Mutational series of a minibinder against an Endozoicomonas chalcone isomerase domain-containing protein

The target is a chalcone isomerase domain-containing protein from Endozoicomonas.

Target sequence: MKKLFVVVFGMALWQSAHALSMKGMEVPEAVKVSDGTVLQLQGAAVRSWYLVVDGYIGALYLENPTSDVSRILSDESYQRMTFTILFSKMSARRIANAFYDAIQINTSEEEQKELEEGIGQFMGMIDGTMKKGDSGTFEYIPGIGARVNIAGEEKGIIPGKKVFNAILKVWIGETPPNKQFKEGVLGLTAKG

Starting binder sequence: MKKLTPEEVKEMKEQFVKDAKTMGPEAALKLYLGKLNATGNTEDEKGEILIQMFFDYQESEEQ

Predicted starting complex, target first:
């Protein structure tokens, strides 16, 4: 009985010390959503082009850890995808246009038609300038939709799981940034 | 080594898009990293120019 109290205390201290370091940025191994639910880091990876240009760190957080894309897409629990900028600055509009293009190549014509309004809302939420260390966060809230935060500003919620899935497919869909990045975000590779 | 002037950066970005269409973006990025490494620009400035070049190329392919 006395050992139970020691274990609980130790676990609380242990959780506060766990973060990865990637490209000089901290990547937490767990995050809390607004209702106190804890999401675990499924995986993180650096998106670079041809090992020449570092773009961002992508990190996927799941309430129900799994590397199975079909289970992630069907799961109605909390999910969060975060990207953190590694370059000095760029127009958020240029970044959003690149995400729009990636959504289009990862979705069917039927999905694109169904989700046209939601994708348009997403594009309208991403503006201004993003700098090194700024993050974008897309969080599925069960039964509600995709919460969008850009560079510390809450941009709103886009209703539905389908629009969140369309955004998430940018990184884990059939046409990801590259195979190695997708596997890293899904937790299928050694951490760097 | 000298930093590039704003006009030299603009000209280099325009030429990058042409070269990337001919040789492909991977080969062009490697070539232009080499060119930038021969300048007096800082690592942060070179990285910014490269990412802008790549985005310029991607946008030109949408037309």
């Amino acid at each position: 009985m006395k050992k139970l109290f020691v274990v609980v205390f130790g676990m609380a201290l242990w959780q506060s010390a766990h973060a990865l370091s990637m490209k000089g940025m901290e990547v937490p191994e767990a995050v809390k959503v607004s209702d106190g639910t804890v999401l675990q880091l499924q995986g993180a990876a650096v998106r670079s082009w041809y090992l020449v240009v570092d773009g961002y760190i992508g990190a996927l957080y799941l309430e129900n850890p799994t590397s199975d894309v079909s289970r992630i897409l069907s799961d109605e629990s909390y999910q969060r995808m975060t990207f953190t900028i590694l370059f000095s600055k760029m127009s958020a509009r240029r970044i959003a246009n690149a995400f729009y293009d990636a959504i289009q190549i990862n979705t069917s014509e039927e999905e694109q038609k169904e989700l046209e309004e939601g994708i348009g809302q997403f594009m309208g939420m991403i503006d201004g300038t993003m700098k090194k260390g700024d993050s974008g966060t897309f969080e599925y809230i069960p039964g509600i939709g995709a919460r969008v935060n850009i560079a510390g500003e809450e941009k709103g919620i886009i209703p539905g799981k389908k629009v969140f899935n369309a955004i998430l497919k940018v990184w884990i869909g059939e046409t990801p940034p590259n195979k190695q990045f997708k596997e890293g975000v899904l937790g299928l590779t050694a951490k760097g | 080594m000298k930093k590039l002037t704003p006009e030299e950066v603009k000209e280099m970005k325009e030429q990058f898009v042409k070269d990337a269409k001919t040789m492909g973006p991977e080969a062009a990025l490697k070539l232009y990293l080499g060119k930038l490494n021969a300048t007096g620009n800082t690592e942060d400035e070179k990285g910014e120019i490269l990412i802008q070049m790549f985005f310029d190329y991607q946008e030109s392919e949408e037309q």

All structures and binding outcomes described here are predicted by computation, and none is an experimental measurement.

Round 1 applies Leu33Asn and Glu59Asn to the starting binder, the initial reference. Leu33, in binder helix 2, rests against target Val52, and Glu59, in helix 3, forms a salt bridge with target Arg94. The pair is predicted to destabilize the complex and is dropped. The variant has no reliable binding pose, but asparagine probably replaces neither a nonpolar contact nor a negative charge well.

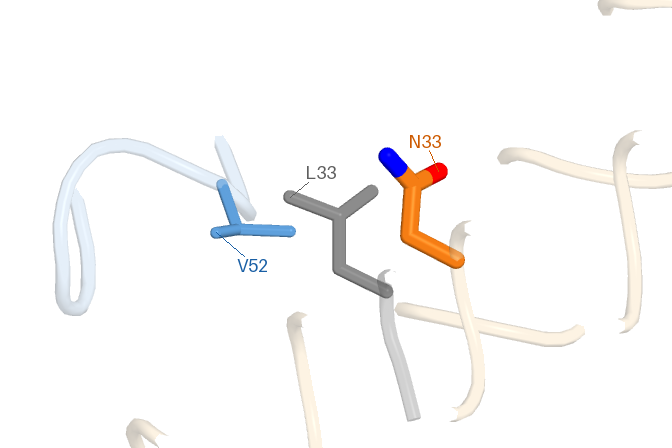
Binder mutation Leu33Asn beside target Val52, with the old side chain in gray, the new one in orange and the target in blue. Throughout, dashed lines are the polar contacts of just the one model drawn; some don't hold up in repeat predictions, and the text doesn't count them.

Round 2 combines Lys30Tyr in helix 2 with Leu50Asn in helix 3. The original residues touch target loop residues Val52 and Val53, respectively. A less stable complex is predicted, so the reference stands. The binder cannot be placed with confidence. Asparagine may be too polar beside these valines, or tyrosine too bulky.

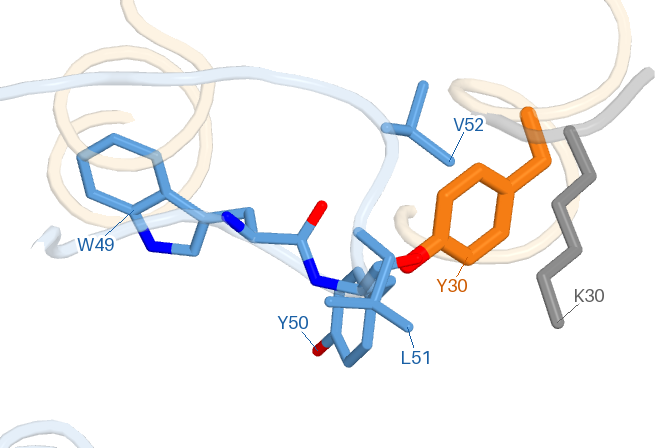
Lys30Tyr, overlaid on the reference pose, near target Trp49, Tyr50, Leu51 and Val52.

Round 3 tests Leu29Ala, at a helix 2 residue lying against target Tyr50 and Val52. Predicted stability is essentially unchanged, and the mutation is not retained. Ala29 touches only Val52, while binder Phe55 gains contact with target Ile95 and binder Asp44 loses its salt bridge to target Lys132. These changes may offset one another, and the full leucine appears dispensable here.

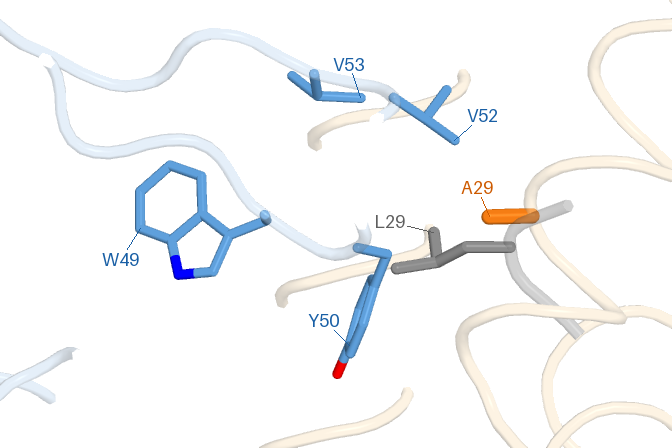
Leu29Ala with target Trp49, Tyr50, Val52 and Val53.

In round 4, Leu50Val shortens a binder side chain that meets target Val53. The mutation is predicted to be roughly neutral, and leucine stays. Val50 only grazes Val53, binder Ile51 loses contact with that valine, and binder Asp44 and Glu48 lose polar links to target Lys132 and Ser88. These losses do not account for the outcome, unless the contacts contribute little.

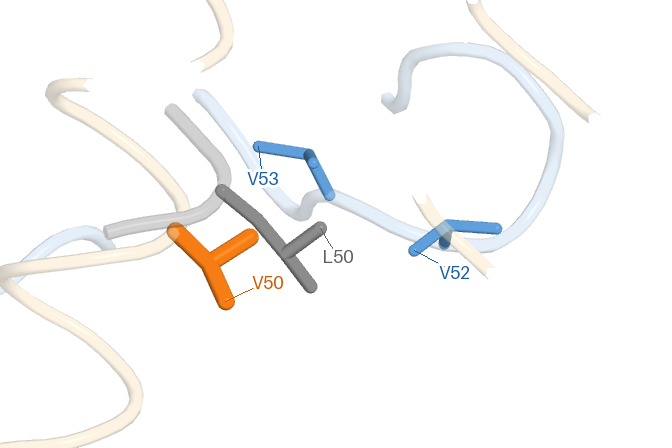
Leu50Val next to target Val52 and Val53.

Round 5 introduces Glu26Gln and Leu33Ile in helix 2, where Glu26 contacts target Tyr50 and Leu33 contacts target Val52. Together they are predicted to stabilize the complex, and the variant becomes the reference. Gln26 stays against Tyr50 and adds a hydrogen bond to its backbone, while Ile33 hardly reaches Val52. Binder Glu48 now bonds to target Ser88 through backbone, and binder Asp44 and Leu50 lose their contacts with target Lys132 and Val53. Glutamine can donate a hydrogen bond where glutamate cannot, which may explain the gain, although neither mutation is tested alone.

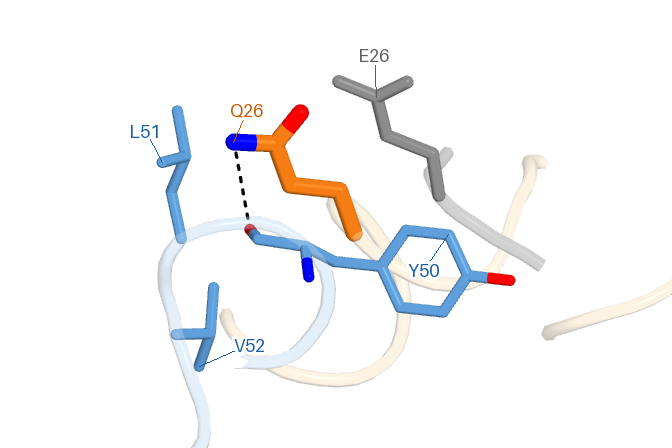
Glu26Gln alongside target Tyr50, Leu51 and Val52.

Round 6 makes Gln58Met and Glu62Lys near the end of helix 3. Gln58 just brushes target Trp49, and Glu62 sits near the similarly charged Asp101 of a target helix. The prediction is a more stable complex, and both mutations join the reference. Met58 settles against Trp49, and Lys62 forms a salt bridge with Asp101. Covering an aromatic ring with a flexible nonpolar chain and turning repulsion into attraction could each contribute.

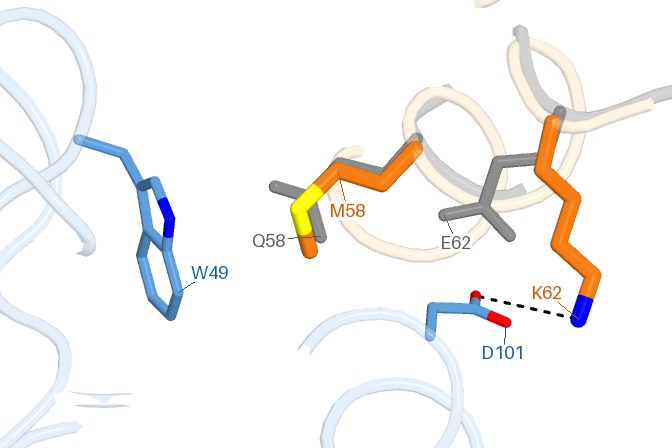
Glu62Lys and Gln58Met with target Trp49 and Asp101.

Round 7 pairs Lys30Asn with Phe55Ser. Lys30 leans on target Val52, and Phe55, in helix 3, lies against target Met90 and Arg94. This combination is predicted to destabilize the complex severely and is discarded. No dependable pose emerges. Serine would probably leave a gap where the ring sat, though shortening residue 30 may add to the cost.

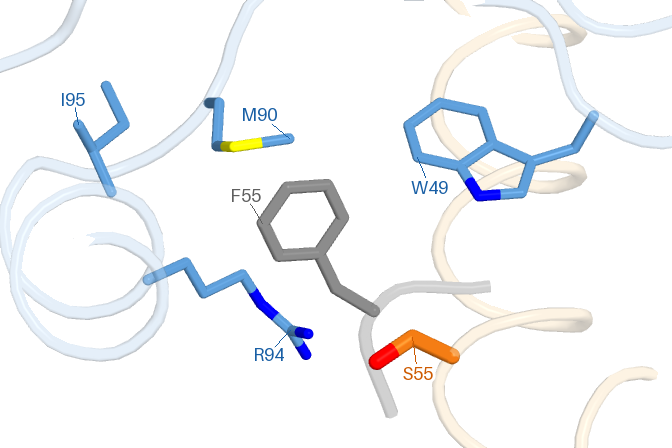
Phe55Ser among target Trp49, Met90, Arg94 and Ile95.

The mutations in round 8 are Leu29Lys and Glu48Asp. Leu29 now touches target Tyr50, Val52 and Val53, while Glu48, in helix 3, has its backbone hydrogen bond with target Ser88 and contacts target Lys89. Strong destabilization is predicted, leaving the reference in place. The new contacts are uncertain. Since alanine is tolerated at 29, a charge in this nonpolar patch is a likelier problem than loss of leucine, and the shorter Asp48 may also matter.

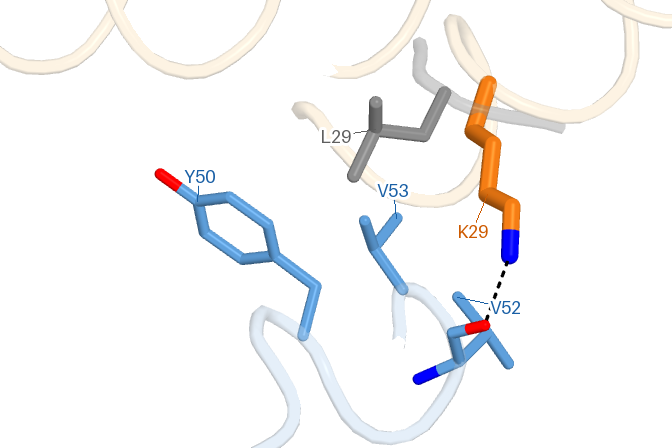
Leu29Lys facing target Tyr50, Val52 and Val53.

Round 9 tests Leu29Ser with Phe55Tyr, changing the leucine beside target Tyr50, Val52 and Val53 and the ring beside target Met90 and Arg94. The complex is predicted to be far less stable, and neither mutation is kept. Without a trustworthy pose the cause is unclear, but each adds a hydroxyl that might be buried without a partner.

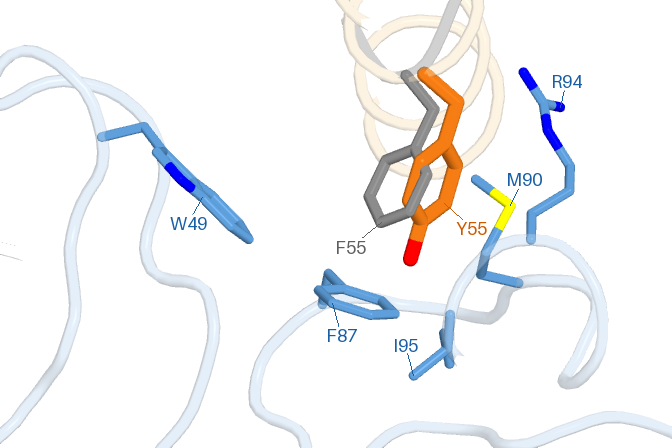
Phe55Tyr, overlaid on the reference pose, with target Trp49, Phe87, Met90, Arg94 and Ile95.

In round 10, Glu48Trp and Glu59Gln replace two binder acids, the first contacting target Ser88 and Lys89 and the second paired with target Arg94. They are predicted to destabilize the complex greatly and are set aside. The binding geometry is unresolved. Glutamine cannot keep the salt bridge, and tryptophan may fit poorly against the target loop, but the two effects cannot be separated.

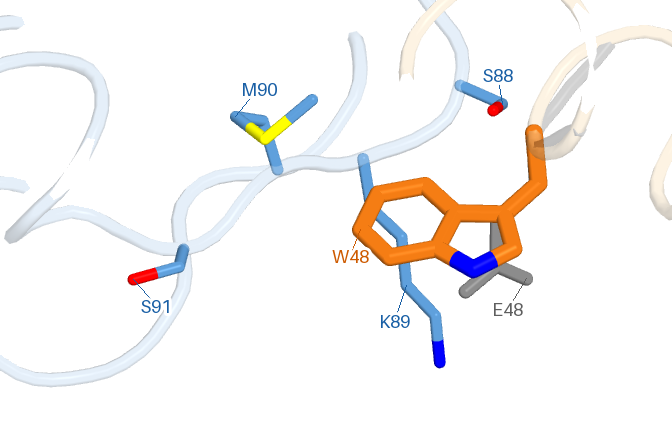
Glu48Trp, overlaid on the reference pose, near target Ser88, Lys89, Met90 and Ser91.

Round 11 brings together Gly47Ser and Phe55Leu in helix 3. Gly47 makes marginal contact with target Ser88, and Phe55 meets target Met90 and Arg94. A large loss of stability is predicted, and the reference is unchanged. No pose is reliable enough to interpret. Leucine is nonpolar but may not fill the space of a flat ring, or a side chain at 47 may crowd the target loop.

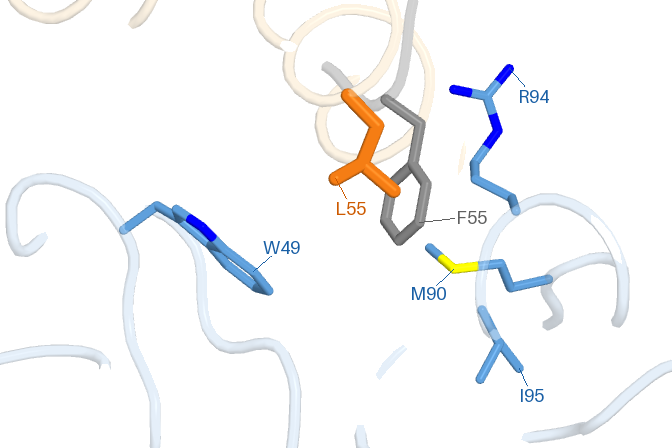
Phe55Leu with target Trp49, Met90, Arg94 and Ile95.

Round 12 applies Gln26Glu and Lys62Glu, restoring two starting residues. Gln26 touches target Tyr50 and hydrogen bonds to its backbone, and Lys62 pairs with target Asp101. The reversal is predicted to destabilize the complex and is not adopted. Glu26 keeps the packing without the hydrogen bond, and Glu62 again puts a negative charge near Asp101. Because Ile33 and Met58 remain, at least one of Gln26 and Lys62 appears useful in its own right.

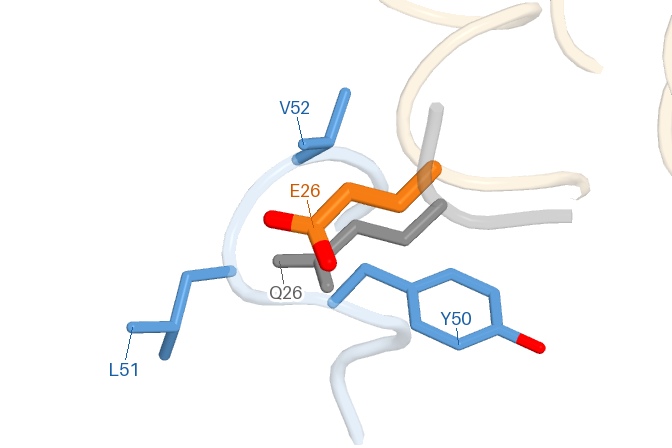
Gln26Glu beside target Tyr50, Leu51 and Val52.

Round 13 examines Phe54Val, at a helix 3 position whose ring contacts target Trp49 and Tyr50. This single mutation is predicted to stabilize the complex and enters the reference. Val54 meets target Trp49 and Val53, and binder Gln26, Leu50 and Ile51 pick up contacts with target Leu51, Val53 and Trp49, respectively. The smaller side chain may let its neighbors sit more snugly. Gln26 loses its hydrogen bond to Tyr50, suggesting that this bond is not essential.

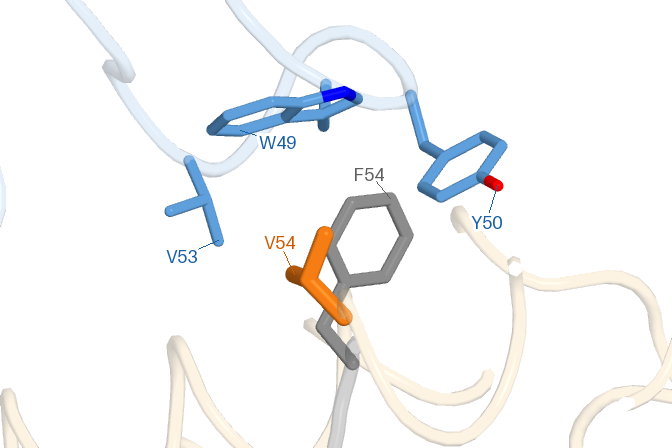
Phe54Val with target Trp49, Tyr50 and Val53.

Round 14 combines Glu48Gln and Asp56Tyr. Glu48 adjoins target Ser88 and Lys89, and Asp56, also in helix 3, forms a salt bridge with target Arg94. Predicted stability falls, so the reference holds. Gln48 touches both loop residues, but the backbone hydrogen bond with Ser88 passes to binder Asp44, and Tyr56 finds no lasting partner. Binder Phe55 and Lys62 also lose packing against target Ile95 and Asp101. The missing salt bridge is a plausible cause.

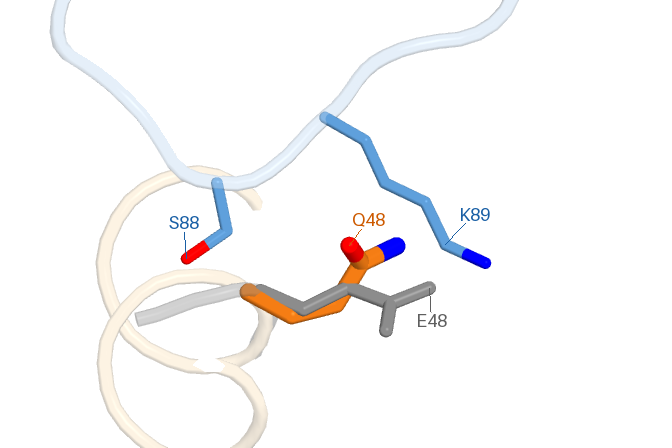
Glu48Gln next to target Ser88 and Lys89.

In round 15, Gly47Gln and Asp56Gln alter the glycine that skims target Ser88 and the aspartate paired with target Arg94. The two are predicted to destabilize the complex and are left out. Gln47 scarcely reaches target Phe87 and Ser88, and Gln56 only grazes Arg94. Binder Leu50, Phe55 and Lys62 lose packing against target Val53, Ile95 and Asp101. Together with round 14, this points to the charge at 56, though neither round isolates it.

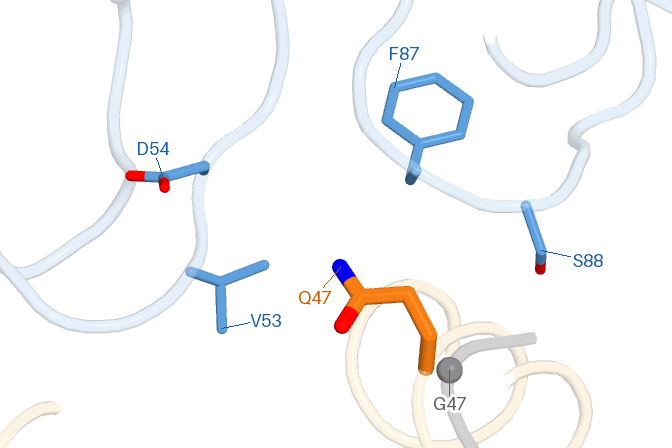
Gly47Gln near target Val53, Asp54, Phe87 and Ser88.

Round 16 introduces Ile51Val and Phe55Asp in helix 3. Ile51 contacts target Trp49, Phe87 and Met90, and Phe55 now contacts target Trp49, Met90, Arg94 and Ile95. The predicted destabilization is large, and the variant is rejected. Val51 loses Trp49, while Asp55 retains only Arg94, with which it forms a salt bridge. Binder Leu50, Met58 and Lys62 lose packing as well. An added charge pair apparently cannot make up for so much lost nonpolar contact.

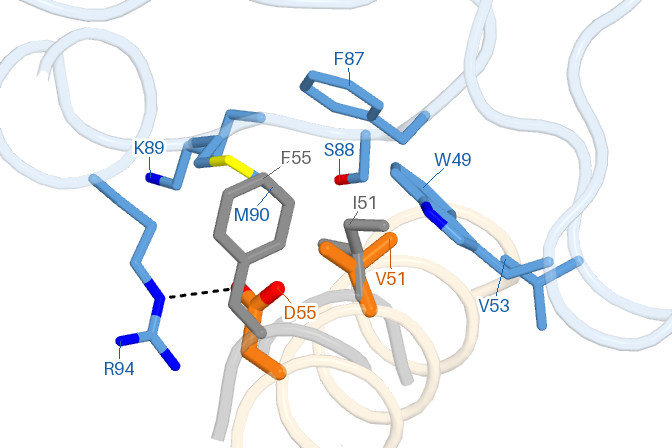
Ile51Val and Phe55Asp with target residues including Trp49, Phe87, Met90 and Arg94.

Round 17 tests Glu48Tyr, at the binder residue that has a backbone hydrogen bond with target Ser88 and rests on target Lys89. The mutation is predicted neither to stabilize nor to destabilize the complex appreciably, and glutamate stays. Tyr48 preserves both interactions, suggesting that this position needs no negative charge and can accommodate a ring.

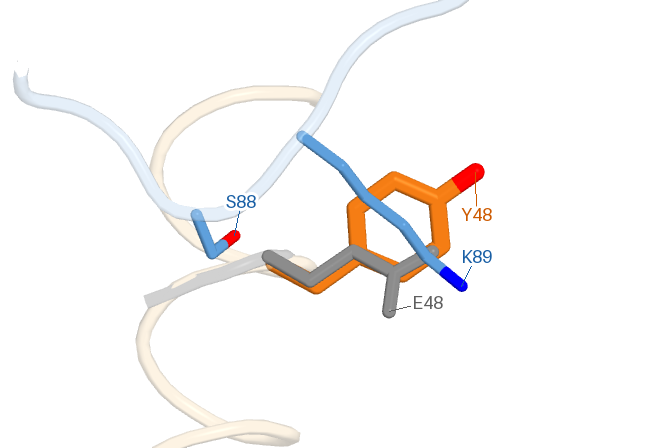
Glu48Tyr beside target Ser88 and Lys89.

The best design overall is the reference from round 13, carrying Glu26Gln, Leu33Ile, Phe54Val, Gln58Met and Glu62Lys. Its interface is modelled with confidence, and its complex is predicted to be far more stable than that of the starting binder.

Final binder sequence: MKKLTPEEVKEMKEQFVKDAKTMGPQAALKLYIGKLNATGNTEDEKGEILIQMVFDYMESEKQ

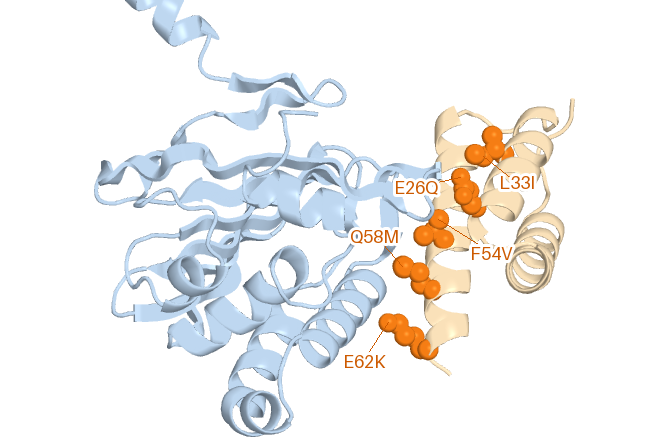
The whole final complex, with the target in pale blue, the binder in pale orange and side chains that differ from the start as orange spheres.

Against this target, the predictions favor a nonpolar center, with binder Ile51 and Phe55 together covering target Trp49, Phe87, Met90 and Ile95. Every variant lacking Phe55 is predicted to be much less stable, although each carries a second mutation. Along target Trp49 to Val53, the favored binder presents valine in preference to phenylalanine at 54, methionine at 58 and a neutral amide at 26, supported by Pro25, Leu29, Lys30, Leu50 and Tyr57. Smaller nonpolar residues appear tolerable at binder positions 29 and 50, as does tyrosine at 48.

Around that center, the predictions favor complementary charges: acids at binder positions 56 and 59 for target Arg94, and lysine at 62 for target Asp101. On the evidence of paired mutations, they disfavor neutralizing those acids, placing an acid near Asp101, replacing Phe55, or putting polar side chains at binder positions 29, 33 and 50, which face the target's valines.